The target is an integrase from Nitrosopumilales.

Target sequence: MKTIDIHNSKKRIEYAKLTIQKRFSEDNSKTACRFLDRLRLDNKSHGRVANYAECIRRILEIKDDKKIQEWSKEDIEQIHKTIADSDYANSVKKDTLLALKRLSLCGSLEIIKF

Starting minibinder sequence: SDEERVDRLFDRILELIREMKRVRAGERNPFYPRFIESVLRFMRFVGRGEYERAFRAADLFERYARRMIALARARQ

Predicted starting complex, target first:
């Protein structure tokens, strides 16, 4: 049972990454995939990484016309409002809003490097 | 609450990074590795629910960020 669940979560991550790469801009797809890879390096479970991938998809469906690294405070607030005002279940909203802050941080840290 | 404080600290990190971008504090800055490590420790401890350790990591990322910004401003 648990081995099957781990295997299915790895497949979910793979499909989510491919979906992101096909649906969204090249720059944002690369940032999203790097973020997911870092979560695995931090020992997050495959199920948690798959959930984050779904949250990222929801975020990029709202805004993909600008590099994540370049999102202003106002851009992030607009995405936040759209998620908060959506018809998603409250738990999905909470997960997606946490992912928004972490993704935004990941993108911002890449800009200040070096 | 701890959750509210954590939420404010995420906002604070983003604010600090915006300031670092404005003054170009990230390149060849000796405090940069310490700032990054402190932010990562903060996020890890928050994820584990170890809030006291998270808040101590936050004190560190604040101090290192301020040093990064001060150094960058001194350069121009």

All structures and outcomes here are computed predictions, not measurements.

Step 1 is Ile17→Leu, in the binder's first helix. The starting design has no reliable placement on the target, so Ile17 has no assignable partners. How should this variant rank against the start?

Prediction: About level. The binding mode stays unresolved after this swap of similar hydrophobic side chains, and the start remains the baseline.

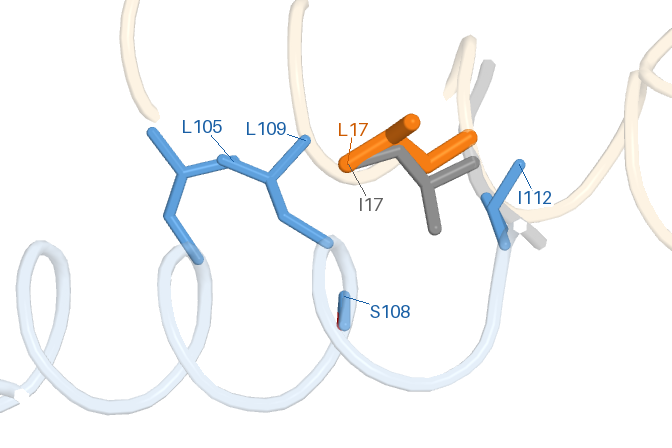
Ile17→Leu with the target's Leu105, Ser108, Leu109 and Ile112; close-ups show old side chains in gray, new ones in orange and target residues in blue. Only one of the repeated predictions is pictured each time, with dashes for its possible hydrogen bonds; some don't hold up in repeat predictions, and the text doesn't count them.

Step 2 is Leu40→Arg, in the second helix, where the contacts are equally uncertain. Would it be a move backward?

Prediction: No, a large move forward, and this becomes the baseline. The binder now has a defined pose, yet Arg40 makes no consistent contact with the target, so its contacts don't explain the gain.

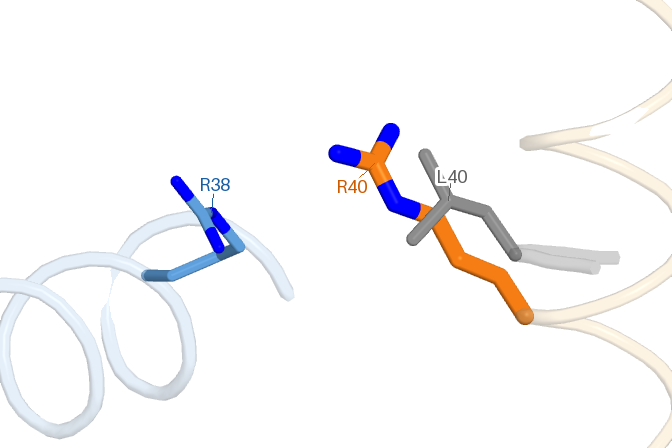
Leu40→Arg with the target's Arg38.

Step 3 is Asp11→Lys + Met20→Tyr, both in the first helix. Asp11 forms a salt bridge with the target's Lys73, and Met20 rests against the target's Ile112. What's the likely effect?

Prediction: A large loss in binding. The pose becomes uncertain again. Lys11 could repel its former partner and the rigid tyrosine could fit poorly, but their effects can't be separated.

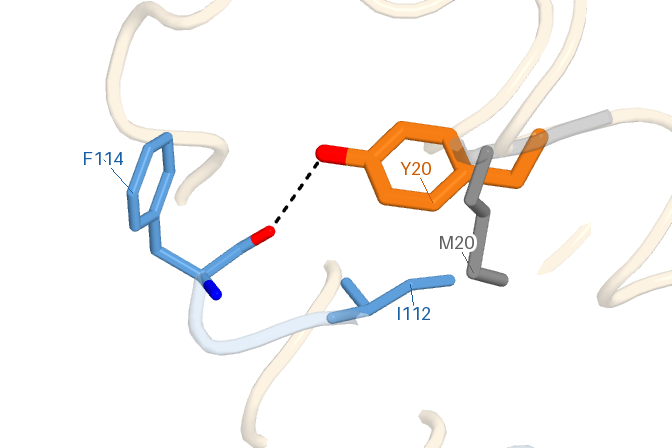
Met20→Tyr with the target's Ile112 and Phe114.

Step 4 is Ile17→Thr. In the baseline, Ile17 nestles among the target's Ser108, Leu109, Ile111 and Ile112. Is the binder improved?

Prediction: It appears not; binding worsens sharply. Thr17 hydrogen-bonds to Ser108 and keeps Ile112, but loses Leu109 and Ile111. A hydroxyl is probably a poor trade for hydrocarbon on this greasy patch.

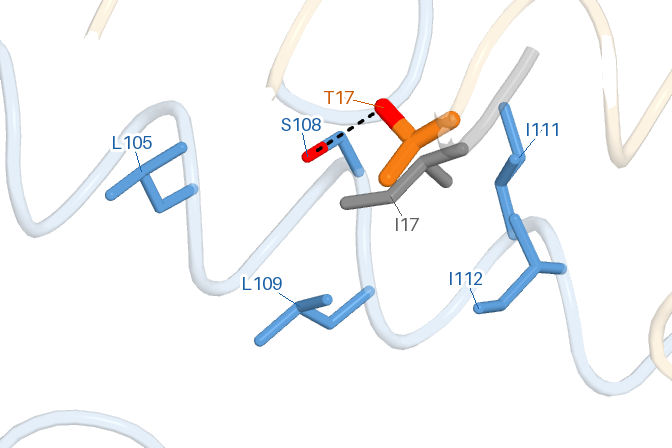
Ile17→Thr with the target's Leu105, Ser108, Leu109, Ile111 and Ile112.

Step 5 is Ala25→Leu + Glu27→Lys, in the loop after the first helix. Ala25 grazes the target's Ile112 and Phe114, while Glu27 makes backbone-to-backbone hydrogen bonds with both and lies against the target's Lys113. Where should this variant rank?

Prediction: Far below the baseline, with no dependable pose. Leucine may crowd the loop, and lysine would bring positive charge close to Lys113. Either could be responsible.

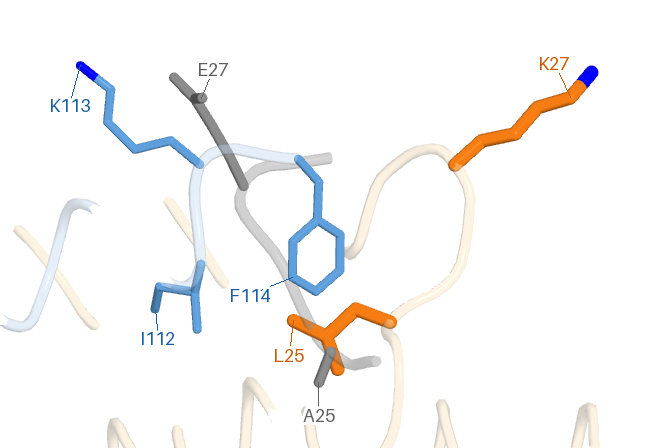
Ala25→Leu + Glu27→Lys, overlaid on the baseline pose, with the target's Ile112, Lys113 and Phe114.

Step 6 is Tyr32→Met. This second-helix tyrosine leans on the target's Ile112. Would the mutation set the binder back?

Prediction: Yes, binding weakens greatly. Met32 touches Ile112 and the target's Lys113, but the binder's Met20 loses its packing on Ile112, and Glu27 its backbone bond there. The ring may hold this region in shape in a way a flexible chain cannot.

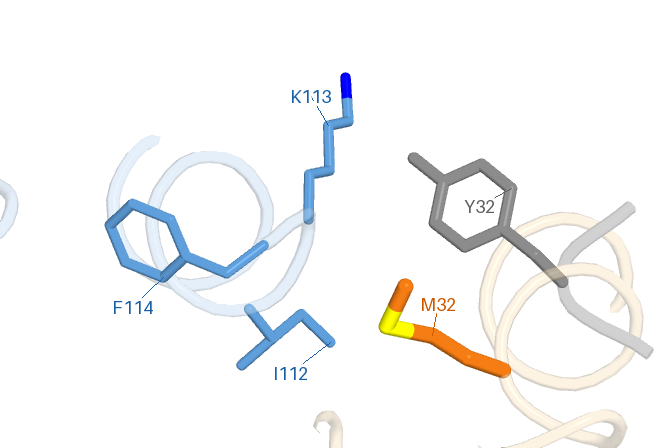
Tyr32→Met with the target's Ile112, Lys113 and Phe114.

Step 7 is Phe10→Gln, in the first helix, where the ring lies against the target's Lys101. What effect should we expect?

Prediction: Likely a large loss in binding. Gln10 still meets Lys101 and adds the target's Leu105, while the binder's Val39 slips off Leu105. A polar amide probably covers lysine's hydrocarbon stem less well than a broad ring does.

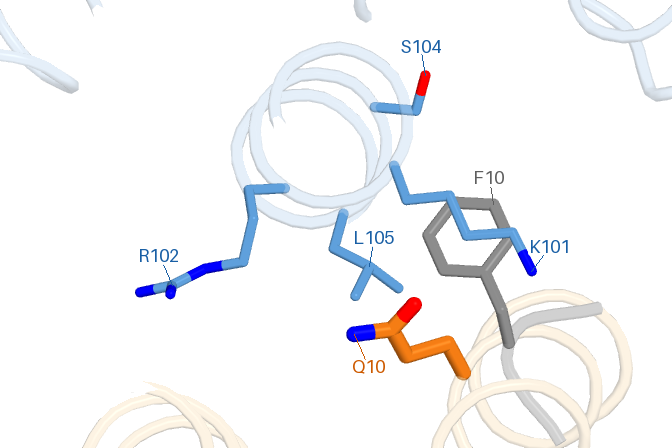
Phe10→Gln with the target's Lys101, Arg102, Ser104 and Leu105.

Step 8 is Phe10→Leu + Met20→Leu. The old residues pack against the target's Lys101 and Ile112, respectively. Does this make a better binder?

Prediction: Apparently not; binding is much weaker. Leu10 stays on Lys101, but Leu20 finds no lasting partner. Both replacements are hydrophobic, which suggests that shape and reach matter too, at one position or both.

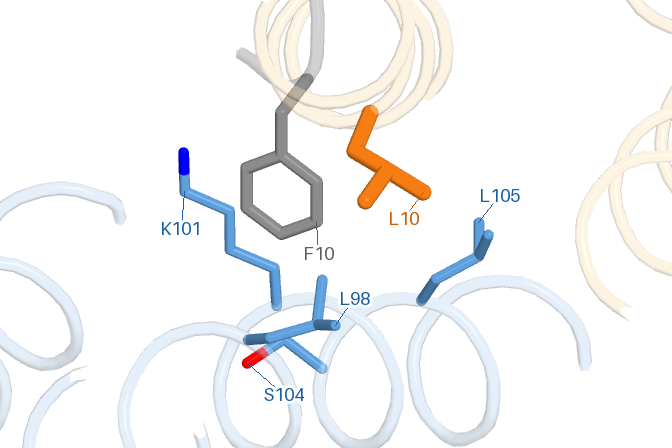
Phe10→Leu with the target's Leu98, Lys101, Ser104 and Leu105.

Step 9 is Ala25→Val, at the loop position that brushes the target's Ile112 and Phe114. How should it compare with the baseline?

Prediction: Far below it. The binder no longer settles into a clear pose. As with leucine earlier, a larger side chain may not fit here, or may distort the loop.

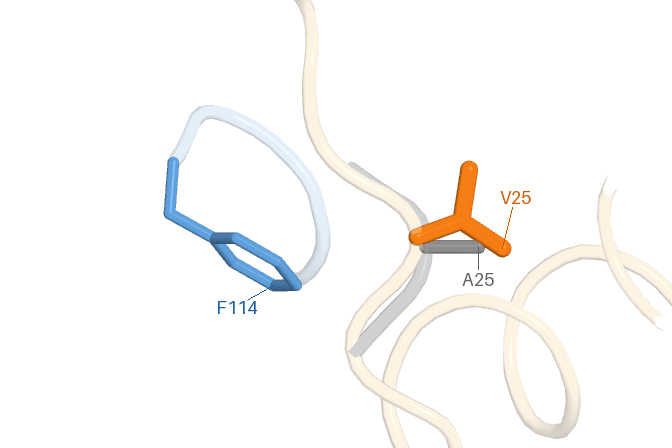
Ala25→Val, overlaid on the baseline pose, with the target's Phe114.

Step 10 is Leu14→His + Ile17→Val, a turn apart on the first helix. Leu14 only skims the target's Ile76, Ser104, Leu105 and Ser108, while Ile17 packs on the target's Ser108, Leu109, Ile111 and Ile112. Would this be a setback?

Prediction: No, an improvement, and both mutations join the baseline. His14 packs against Ser104 and Leu105 and hydrogen-bonds to Ser108. Val17 keeps Ile111 and Ile112. Histidine plausibly suits the serines, while valine, unlike the similarly sized threonine, keeps position 17 nonpolar. Neither can be credited alone.

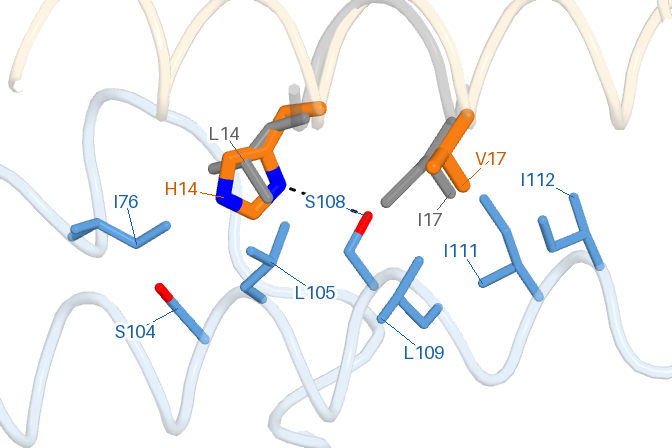
Leu14→His + Ile17→Val with the target's Ile76, Ser104, Leu105, Ser108, Leu109, Ile111 and Ile112.

Step 11 is Lys21→Tyr + Phe35→Leu + Val39→Ala. Lys21, in the first helix, lies on the target's Ile111. In the second helix, Phe35 grazes the target's Leu109 and Ile112, and Val39 the target's Leu105. What's the likely result?

Prediction: Likely a gain in binding, and all three are carried forward. Tyr21 rests on Ile111, Leu35 brushes Ile112 and Ala39 packs on Leu109. The binder's Phe42 and Phe61 now reach Leu105 and Leu109, respectively. Smaller side chains may let the helices sit closer, and a ring may cover Ile111 better, though the contributions aren't separable.

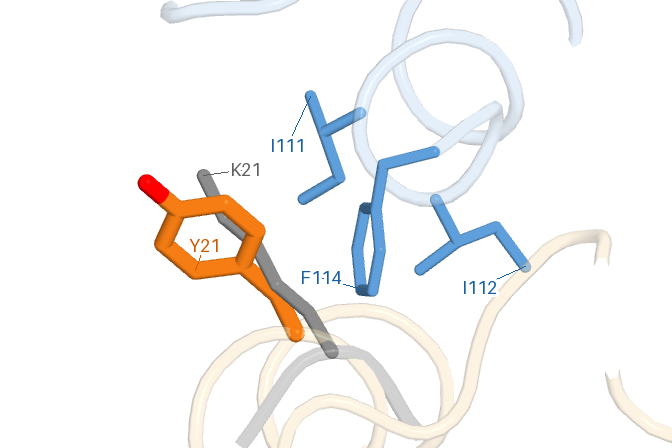
Lys21→Tyr with the target's Ile111, Ile112 and Phe114.

Step 12 is Asp7→Trp + Met20→Trp + Arg24→Met. In the first helix, Asp7 forms a salt bridge with the target's Lys101 and Met20 touches the target's Ile112. The loop's Arg24 lies against the target's Phe114. Is the binder improved?

Prediction: It appears not; binding drops steeply. Trp7 spreads over the target's Leu97, Leu98 and Lys101, and Trp20 keeps Ile112, but Met24 has no stable contact. The binder's Asp11 switches from the target's Lys73 to Lys101, suggesting that the first helix is displaced.

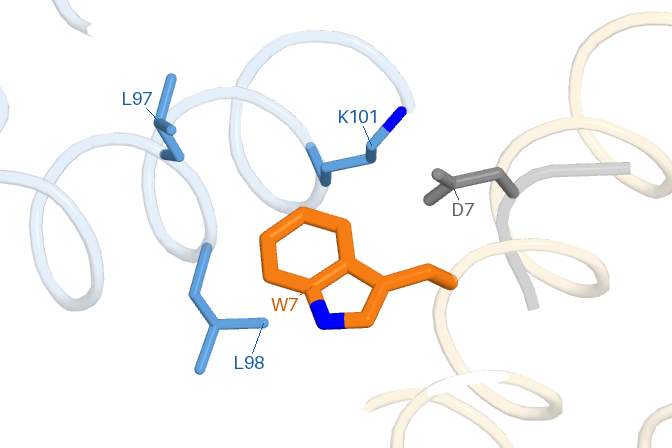
Asp7→Trp with the target's Leu97, Leu98 and Lys101.

Step 13 is Asp7→Lys + Leu35→Phe + Arg48→Leu. Asp7 pairs with the target's Lys101, Leu35 lightly touches the target's Ile112, and the second helix's Arg48 sits near the target's like-charged Lys44. Where should this variant rank?

Prediction: Far below the baseline. Lys7 hardly meets Lys101, and Leu48 has no steady partner. Phe35 reaches the target's Leu109, but the binder's Ala39 loses it. The broken salt bridge and the extra bulk may outweigh any relief from repulsion.

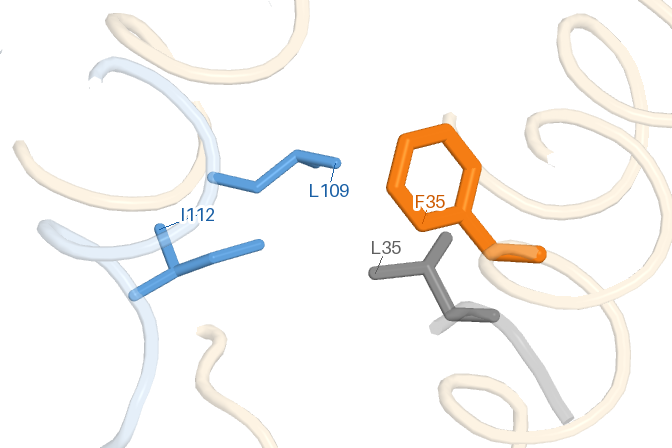
Leu35→Phe with the target's Leu109 and Ile112.

Step 14 is Arg24→Leu + Met43→Pro + Gly47→Glu. Arg24 rests on the target's Phe114. In the second helix, Met43 packs on the target's Arg102 and Leu105, its backbone hydrogen-bonding to Arg102, and Gly47 skims the target's Leu98 and Arg102. Would the binder lose ground?

Prediction: Yes, a great deal. Glu47 gains salt bridges with the target's Arg48 and Arg102 and a hydrogen bond to the target's Tyr52. However, Leu24 loses Phe114, and Pro43 loses Leu105 and the backbone bond. Proline tends to disrupt helices, making it a plausible but unproven culprit.

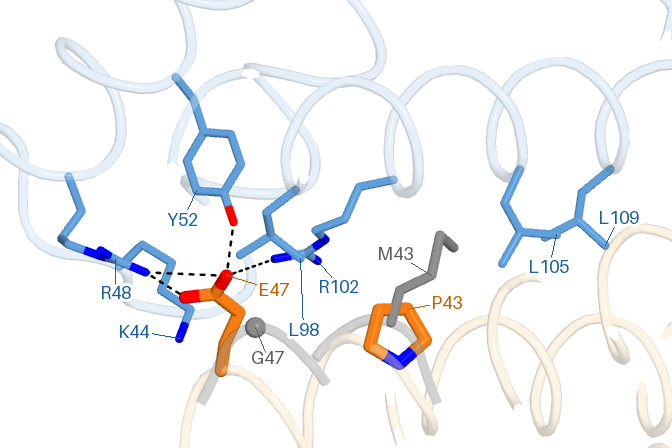
Met43→Pro + Gly47→Glu with the target's Lys44, Arg48, Tyr52, Leu98, Arg102, Leu105 and Leu109.

Step 15 is Tyr32→Arg + Arg44→Tyr, both in the second helix. Tyr32 packs on the target's Ile112, and Arg44 forms a salt bridge with the target's Asp42. What's the likely effect?

Prediction: A large loss in binding. Arg32 lies along the target's Ile112, Lys113 and Phe114 and hydrogen-bonds to the backbone there, but the binder's Glu27 loses its backbone bond to Ile112. Tyr44 merely brushes Asp42. The new contacts probably fail to repay those they displace.

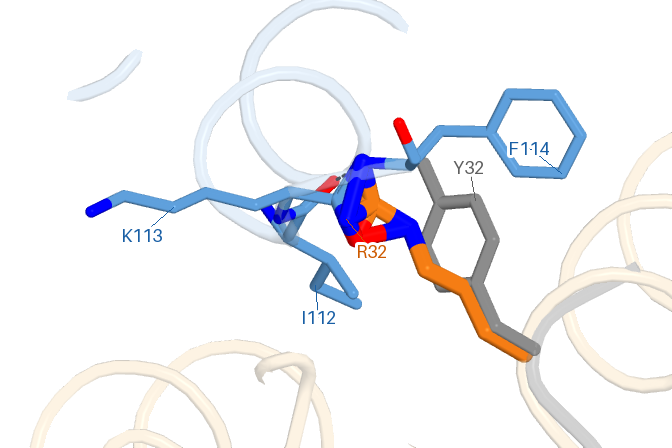
Tyr32→Arg with the target's Ile112, Lys113 and Phe114.

Step 16 is Tyr21→Ile + Glu27→Tyr + Arg40→Tyr. Tyr21 covers the target's Ile111. Glu27 bonds to the backbone of the target's Ile112 and Phe114 and packs on Lys113 and Phe114. Arg40 now lies against the target's Arg38, despite their like charges. Does the binder benefit?

Prediction: Apparently not; binding worsens greatly. Ile21 touches Ile111 and Ile112, and Tyr40 hydrogen-bonds to Arg38 and reaches the target's Leu109. Tyr27 keeps the packing but loses the backbone bonds, and the binder's Val17 leaves Leu109 and Ile111. Those losses may dominate.

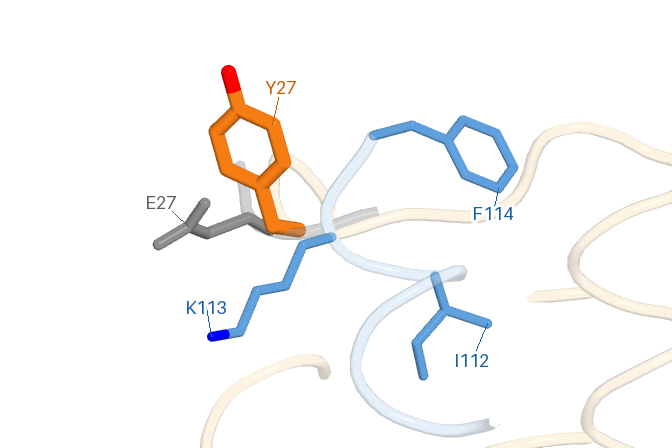
Glu27→Tyr with the target's Ile112, Lys113 and Phe114.

Step 17 is Tyr32→Ser, which replaces the ring lying on the target's Ile112 with a small polar group. How should it rank?

Prediction: Far below the baseline. Ser32 makes no lasting contact and the binder shifts, with Val17 leaving the target's Ile111 and Met20 leaving Ile112. Together with the methionine and arginine variants, this suggests that tyrosine helps position its neighbors.

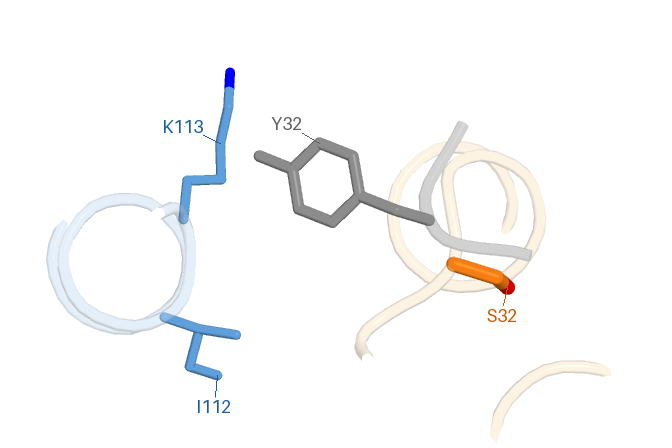
Tyr32→Ser with the target's Ile112 and Lys113.

The best design comes from step 11 and carries Leu14→His + Ile17→Val + Lys21→Tyr + Phe35→Leu + Val39→Ala + Leu40→Arg. It is predicted to bind far better than the start, with a confidently modelled interface.

Final sequence: SDEERVDRLFDRIHELVREMYRVRAGERNPFYPRLIESARRFMRFVGRGEYERAFRAADLFERYARRMIALARARQ

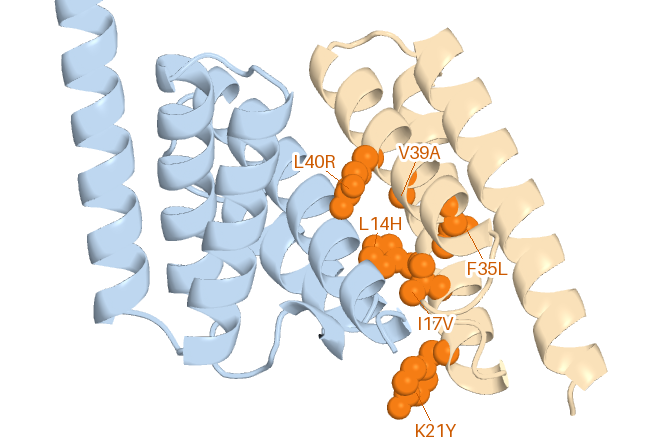
The final complex, with the target in pale blue, the binder in pale orange and side chains that differ from the start as orange spheres.

The predictions favor a binder that covers the target's Leu105, Leu109, Ile111 and Ile112 with closely fitted, largely nonpolar side chains. Here these are the binder's Phe10, Ile13, Val17, Met20, Tyr21, Tyr32, Ala39, Phe42, Met43 and Phe61. Single mutations argue most clearly for keeping the rings at 10 and 32, a nonpolar residue at 17 and a small one at 25. Arg40 brings a large predicted gain, for reasons that remain unclear.

Around that core, the favored design places His14 by the target's Ser108, acids at 7 and 11 opposite the target's Lys101 and Lys73, and Arg44 opposite the target's Asp42. Its loop holds the target's tail through the backbone of Glu27 and the side chain of Arg24. Evidence for these comes from combined mutations, so it is less certain.

The predictions disfavor crowding the loop, and more tentatively, reversing those acidic charges or putting proline in the second helix. A new hydrogen bond or salt bridge is not enough for a predicted gain, especially when existing packing or backbone bonds are lost along the way.